Nanobody variants against allograft inflammatory factor 1

The target is allograft inflammatory factor 1: GGKAFGLLKARQERRLAEINREFLCDQKYSDEENLPEKLAAFKEKYMEFDLNNEGEIDLMSLKRMMEKLGVPKTHLEMKKMIAEVTGGVSDTISYRDFVNMMLGKRSAVLKLVMMFEGKANESSPKPVGPPPERDIASLP

The starting nanobody, numbered sequentially along its chain, is: QLQLVESGGGLVQAGGSMRLSCAASGTISDRAMGWHRQAPGKQRELVAKIIAEYTFYDDSVKGRFTISRDNTKNTVYLQMNSLKVEDTAVYYCAASEHTKGRLDYWGQGTQVTVSS

In silico complex, binder last:
Amino acid sequence: GGKAFGLLKARQERRLAEINREFLCDQKYSDEENLPEKLAAFKEKYMEFDLNNEGEIDLMSLKRMMEKLGVPKTHLEMKKMIAEVTGGVSDTISYRDFVNMMLGKRSAVLKLVMMFEGKANESSPKPVGPPPERDIASLP
Amino acid sequence: QLQLVESGGGLVQAGGSMRLSCAASGTISDRAMGWHRQAPGKQRELVAKIIAEYTFYDDSVKGRFTISRDNTKNTVYLQMNSLKVEDTAVYYCAASEHTKGRLDYWGQGTQVTVSS
Repeated sequence: GGKAFGLLKARQERRLAEINREFLCDQKYSDEENLPEKLAAFKEKYMEFDLNNEGEIDLMSLKRMMEKLGVPKTHLEMKKMIAEVTGGVSDTISYRDFVNMMLGKRSAVLKLVMMFEGKANESSPKPVGPPPERDIASLP
Repeated sequence: QLQLVESGGGLVQAGGSMRLSCAASGTISDRAMGWHRQAPGKQRELVAKIIAEYTFYDDSVKGRFTISRDNTKNTVYLQMNSLKVEDTAVYYCAASEHTKGRLDYWGQGTQVTVSS
């Protein structure tokens, strides 16, 4: 339903904004260029997933996104993608996991998919930023 | 080299209000900006910080102090309400490099004295 769904999305967005505030205070990222803009973009990308009830990316969330992007993955491939991001300690990708993946130097499969999808859509008007390699200074 | 000049300090009675200003010699819109304070015999401590649309406050000043900025005037403000004697300190304006979050540039400071 519209009202209940809208309230859920608003609560999820507020939670992610609070996590972004934590990253902005974290000295580990104090030298990250354009961190506020990057975090805003990461929140938007994360919210594009069909998140589970806990507000996280689970296997179904990932499957639906890969199909939407035209790069479907097998069940085993997607489990490996989740494990690569979480270090194998969770079956879901939290927003903190997602941000650490996007800002990290490691080229996780999911990170590469998110970066190349941005390039594939540059020909249309988009609210998100420029190509990942030039416009996200955190690239390895 | 970015230069920062604080103003607006002085003597105020407890319970009163004061607004500090910090004029920057260059563009601040993509910088983190902040206020620190140093009381006699104590180390400098962060009071408030502003990065893009986000503001951050030390627990001792939450609800009483407000950081804001006017990017067109390259000026940062600290509105201080419900002042307490323990707010007595030299207040320093600080700024980051462009697009960064670490506060590396410092002003000379302005004295705030709160009398009982």

Everything said here about structure and binding comes from computational prediction, and none of it has been measured.

1. Swapped into the starting design, our first reference, Thr55Ile severely impairs predicted binding. In the reference, Thr55 of CDR2 makes a backbone hydrogen bond to target Arg21, whereas the variant cannot be placed reliably on the target. Isoleucine offers the same backbone, so that contact does not explain the loss.

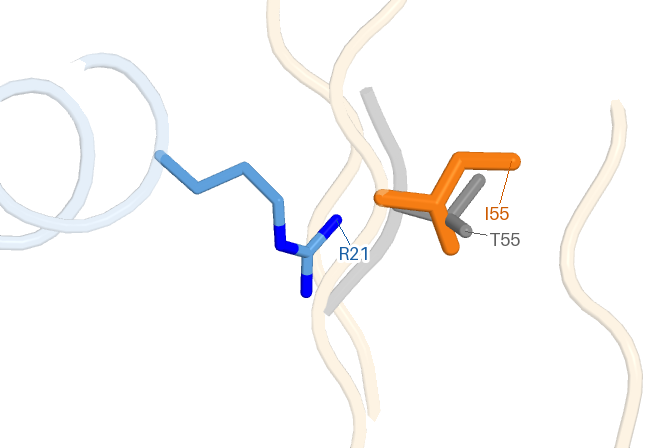
Thr55Ile near target Arg21, overlaid on the reference pose, with the old side chain gray, the new one orange and target residues blue. Dashes in these pictures mark polar contacts in a single prediction; some don't hold up in repeat predictions, and the text doesn't count them.

2. The computed binding call for Thr99Arg is a gain. Thr99, in CDR3, lies against target Asn34 and shares a main-chain hydrogen bond with it. Arginine keeps both contacts and adds a salt bridge to target Glu33. This target loop carries Asp31, Glu32 and Glu33 in a row, so a long, positively charged side chain plausibly suits it. The variant becomes the reference.

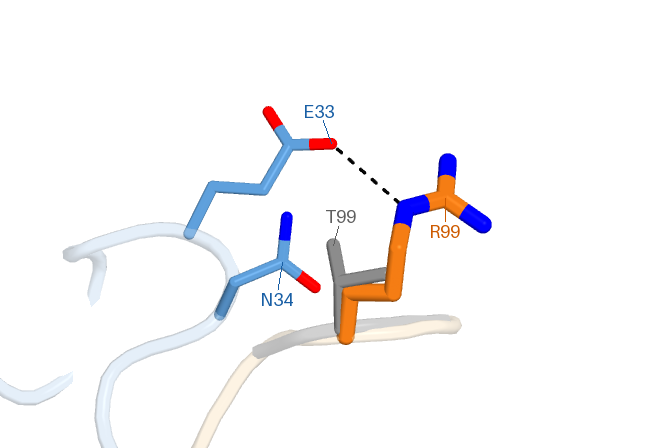
Thr99Arg with target Glu33 and Asn34.

3. Taken together, Ile51Met + Arg99Met + Lys100Asn appear to disfavor binding strongly in the model. In the reference, binder Ile51 touches target Leu24 and Pro36, while binder Lys100 lies along target Asp31 and Glu33 and hydrogen-bonds to the Asp31 backbone. No convincing complex emerges for the variant. Removing two positive charges beside an acidic loop is a likely cost, but it cannot be separated from the change at 51.

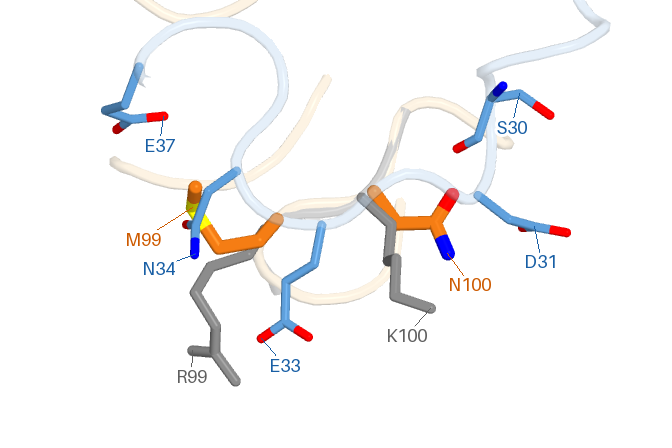
Arg99Met + Lys100Asn overlaid on the reference pose, near target Asp31, Glu33 and Asn34.

4. The calculations indicate that His98Gly strongly disfavors complex formation. His98, in CDR3, has no persistent contact with the target, yet without it the nanobody's placement becomes uncertain. The contacts offer no explanation, though glycine may loosen the loop that presents binder residues 99 to 102.

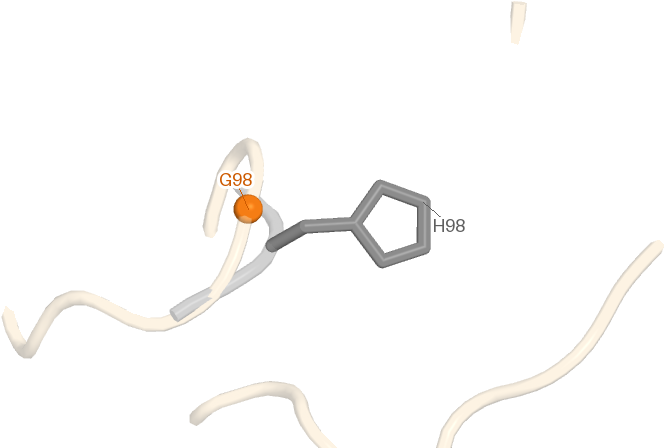
His98Gly, with no target residue near enough to draw.

5. Relative to the reference, Ala52Tyr + Thr55Trp + Arg102His is predicted to make complex formation much less favorable. Beforehand, binder Ala52 sits against target Pro36 and binder Thr55 bonds to target Arg21. Binder Arg102 pairs with the main chain of target Ser30 and forms a salt bridge with target Asp31. Afterward there is no dependable binding mode. Two bulky aromatics may crowd CDR2, and mostly neutral histidine would be a poor partner for the aspartate.

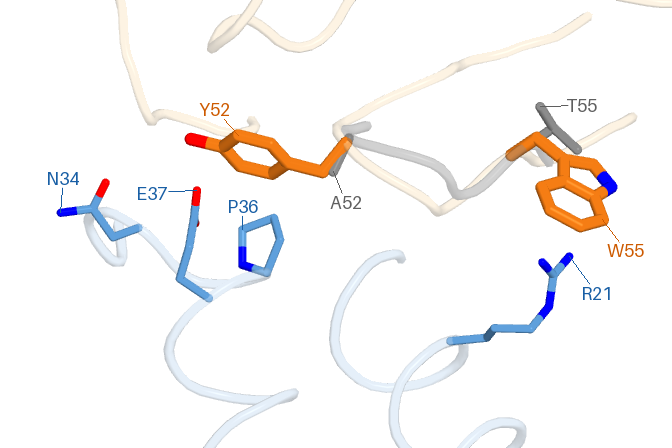
Ala52Tyr + Thr55Trp overlaid on the reference pose, near target Arg21, Asn34, Pro36 and Glu37.

6. Checked in silico, Phe56Tyr looks like a major downgrade. Phe56, in CDR2, rests against Arg21, Leu24 and Cys25 on a target helix, and with tyrosine the model finds no settled arrangement. Only a hydroxyl has been added, which suggests that this largely nonpolar patch lacks either the room or a hydrogen-bonding partner for it.

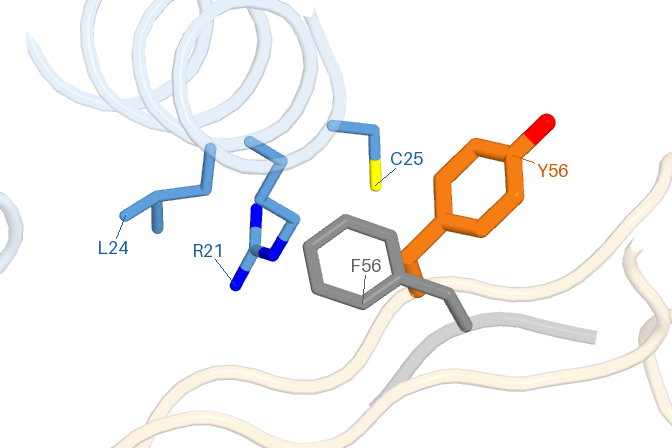
Phe56Tyr with target Arg21, Leu24 and Cys25.

7. Introduced into the reference, Arg99Gln impairs predicted binding. Glutamine preserves the main-chain hydrogen bond and the packing with target Asn34 but gives up the salt bridge to target Glu33. Since glutamine is also long and polar, charge is probably what gives arginine its advantage in this background. The reference keeps Arg99.

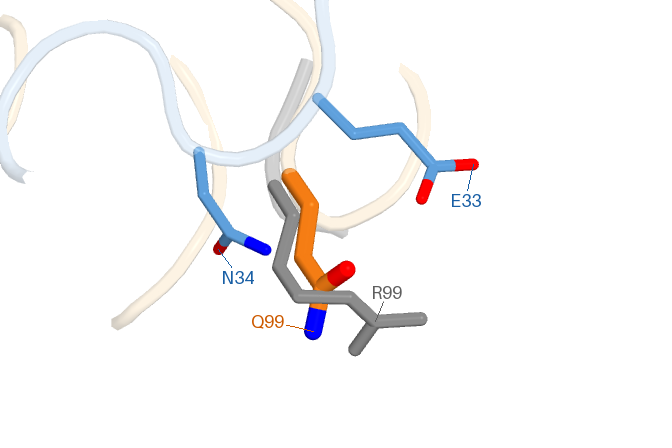
Arg99Gln with target Glu33 and Asn34.

8. The prediction for Ile51Met + Phe56Asp + Arg99Asn is a large loss of binding. Binder Ile51 and Phe56 both cover target Leu24 in the reference, and binder Arg99 pairs with target Glu33. The variant has no trustworthy geometry to compare. Burying a carboxylate against leucine should be costly, and asparagine cannot form a salt bridge, but the share of each substitution is unknown.

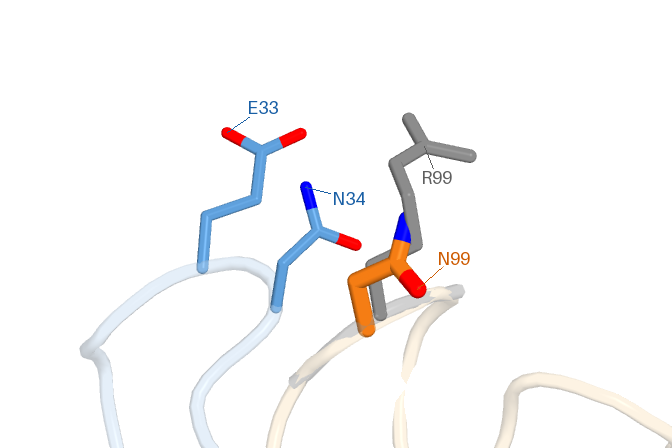
Arg99Asn overlaid on the reference pose, near target Glu33 and Asn34.

9. As a set, Thr55Ala + Phe56Tyr + Arg99Leu appears to weaken modelled binding sharply. The original residues engage the target helix around Arg21 and the target loop at Glu33 and Asn34, and the variant docks reliably at neither. Phe56Tyr is very damaging alone and could be sufficient here, while leucine also removes the charge at 99.

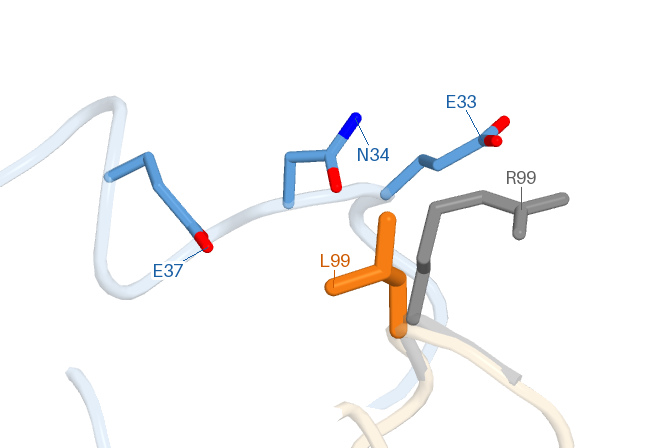
Arg99Leu overlaid on the reference pose, near target Glu33, Asn34 and Glu37.

10. By calculation, Thr55Ile + Arg99Gly + Leu103Phe heavily disfavors complex formation. Thr55Ile has already fared badly in this reference, and glycine removes the side chain that reaches target Glu33. Binder Leu103, in CDR3, makes no lasting target contact, and the new complex is too uncertain to show what phenylalanine does there.

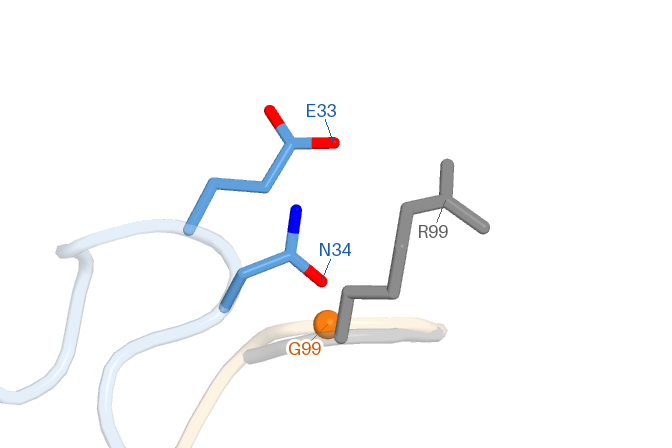
Arg99Gly overlaid on the reference pose, near target Glu33 and Asn34.

11. Compared with the reference, Ile51Met seems far less able to form the modelled complex. Binder Ile51 contacts target Leu24 and Pro36, and with methionine the binding mode is no longer well defined. Both side chains are hydrophobic, so the compact, branched shape of isoleucine probably matters. This substitution alone could account for variants 3 and 8.

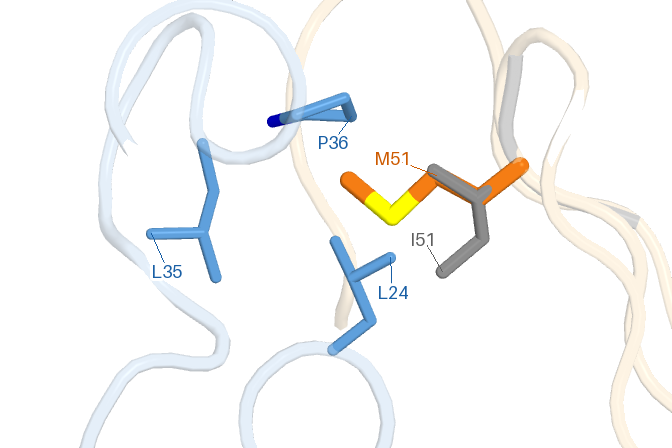
Ile51Met with target Leu24, Leu35 and Pro36.

12. In silico, Glu97Asp + Arg99Gly + Asp104Ser looks like a steep downgrade. Of these CDR3 residues only Arg99 consistently touches the target, at Glu33 and Asn34, and the variant yields no credible interface. Glycine forfeits the salt bridge and adds flexibility, while the flanking substitutions might alter the shape of the loop.

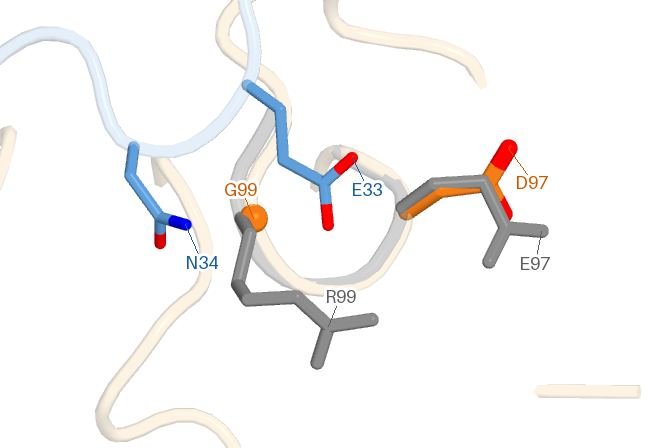
Glu97Asp + Arg99Gly overlaid on the reference pose, near target Glu33 and Asn34.

13. Swapped into the reference, Thr55Ile + Arg99Thr + Gly101Thr greatly boosts predicted binding. In CDR3, Thr101 keeps glycine's main-chain hydrogen bond with target Ser30 and adds a bond to that residue's backbone, presumably through its hydroxyl. Binder Thr99 gives up the salt bridge to target Glu33 but still holds target Asn34, and binder Ile55 retains the backbone bond to target Arg21. The nanobody also shifts, so that its Lys100 gains a salt bridge to target Asp31 and its Ile51 leaves target Pro36. Thr55Ile alone is harmful and Arg99Thr undoes an earlier gain, so the result points to Thr101 or to the combination, although no variant isolates the cause. All three substitutions pass into the new reference.

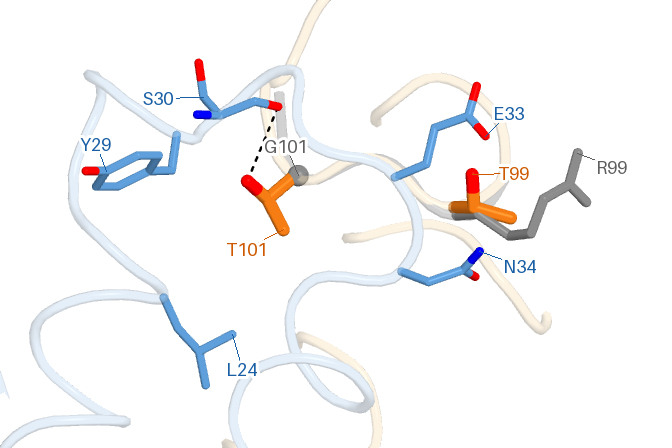
Arg99Thr + Gly101Thr with target Leu24, Tyr29, Ser30, Glu33 and Asn34.

14. The computed call for Arg102Trp is a large loss of binding. Binder Arg102 lies against target Ser30 and Asp31, with a main-chain hydrogen bond to the first and a salt bridge to the second. Tryptophan makes neither bond and simply leans on target Gln27 and Ser30. As the pose moves, binder Lys100 loses its salt bridge and binder Thr101 its hydrogen bonds to target Ser30. Arginine therefore seems to hold this stretch of CDR3 in register.

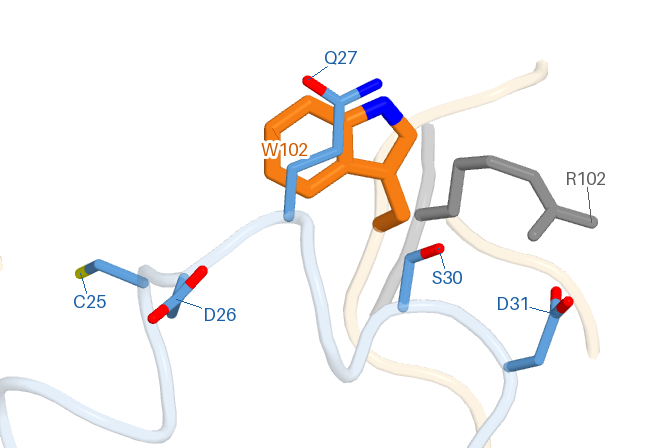
Arg102Trp with target Gln27, Ser30, Asp31 and nearby residues.

15. In combination, Ala52Met + Phe56Tyr + Arg102Lys appears to reduce predicted binding drastically. The reference residues contact target Pro36, the helix around target Leu24, and target Ser30 and Asp31, respectively, but the variant has no clear position on the target. Lysine preserves charge without arginine's forked hydrogen-bonding group, and methionine needs more room than alanine. Neither can be judged separately, since Phe56Tyr is already suspect from variant 6.

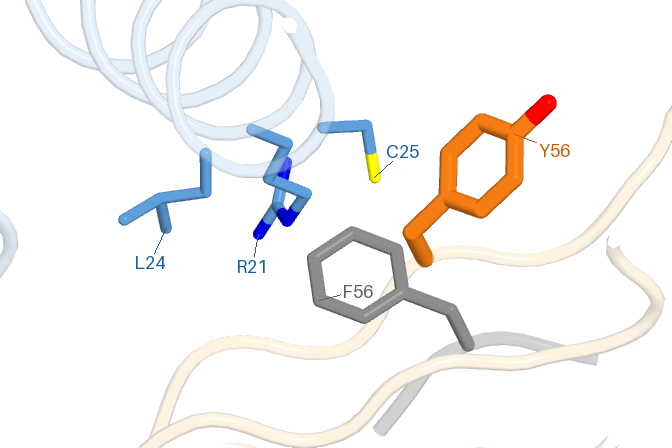
Phe56Tyr with target Arg21, Leu24 and Cys25.

16. The calculations indicate that Ile51Leu + Ile55Met + Arg102Ser strongly disfavors complex formation. In the reference, binder Ile51 touches target Leu24, binder Ile55 bonds to target Arg21, and binder Arg102 pairs with target Asp31. The variant's contacts cannot be read with confidence. Short, neutral serine cannot sustain that salt bridge, in line with variant 14, though the reshaped CDR2 side chains may contribute too.

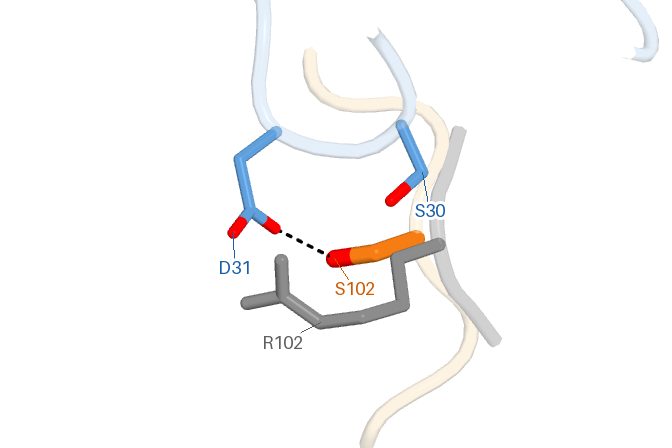
Arg102Ser overlaid on the reference pose, near target Ser30 and Asp31.

The best design overall is variant 13: QLQLVESGGGLVQAGGSMRLSCAASGTISDRAMGWHRQAPGKQRELVAKIIAEYIFYDDSVKGRFTISRDNTKNTVYLQMNSLKVEDTAVYYCAASEHTKTRLDYWGQGTQVTVSS

It differs from the start by Thr55Ile + Gly101Thr, position 99 having returned to threonine. It is predicted to bind far better than the start, with moderate confidence in the modelled interface.

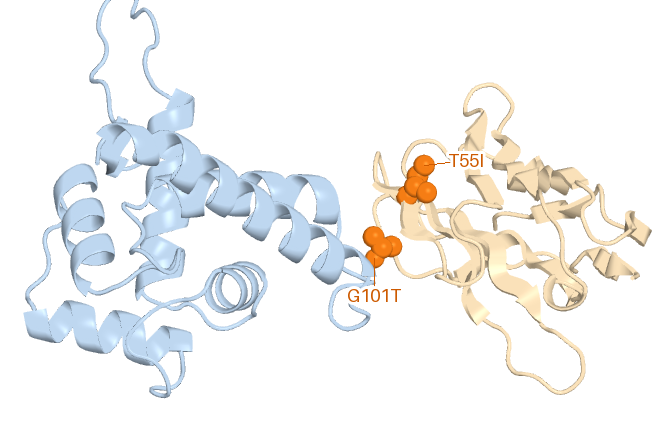
The final complex, with the target pale blue, the binder pale orange and the side chains that differ from the start as orange spheres.

The predictions favor a binder that meets the target's helices with closely fitted, mostly nonpolar CDR2 side chains. Binder Ile51, Tyr54 and Phe56 gather around target Leu24, both aromatics also touch target Arg21, and the small binder Ala52 meets target Pro36. Branched isoleucine at 51 and an unsubstituted ring at 56 are preferred, while Tyr54 is never varied and Ala52 changes only alongside other residues. Position 55 bonds through the backbone and depends on context, with isoleucine succeeding only in the company of Thr99 and Thr101.

Against the target's acidic loop, the predictions favor a polar, positively charged CDR3 with main-chain bonds to target Ser30 and Asn34. Binder Lys100 and Arg102 pair with target Asp31, and binder Thr101 adds a hydrogen bond to target Ser30. Arginine at 99 helps in the starting background, but the best design does without it. The changes to avoid are methionine at 51, tyrosine at 56, glycine at 98 and replacement of Arg102, most clearly by tryptophan. Even a conservative substitution, or one with no steady target contact, can undo this predicted interface.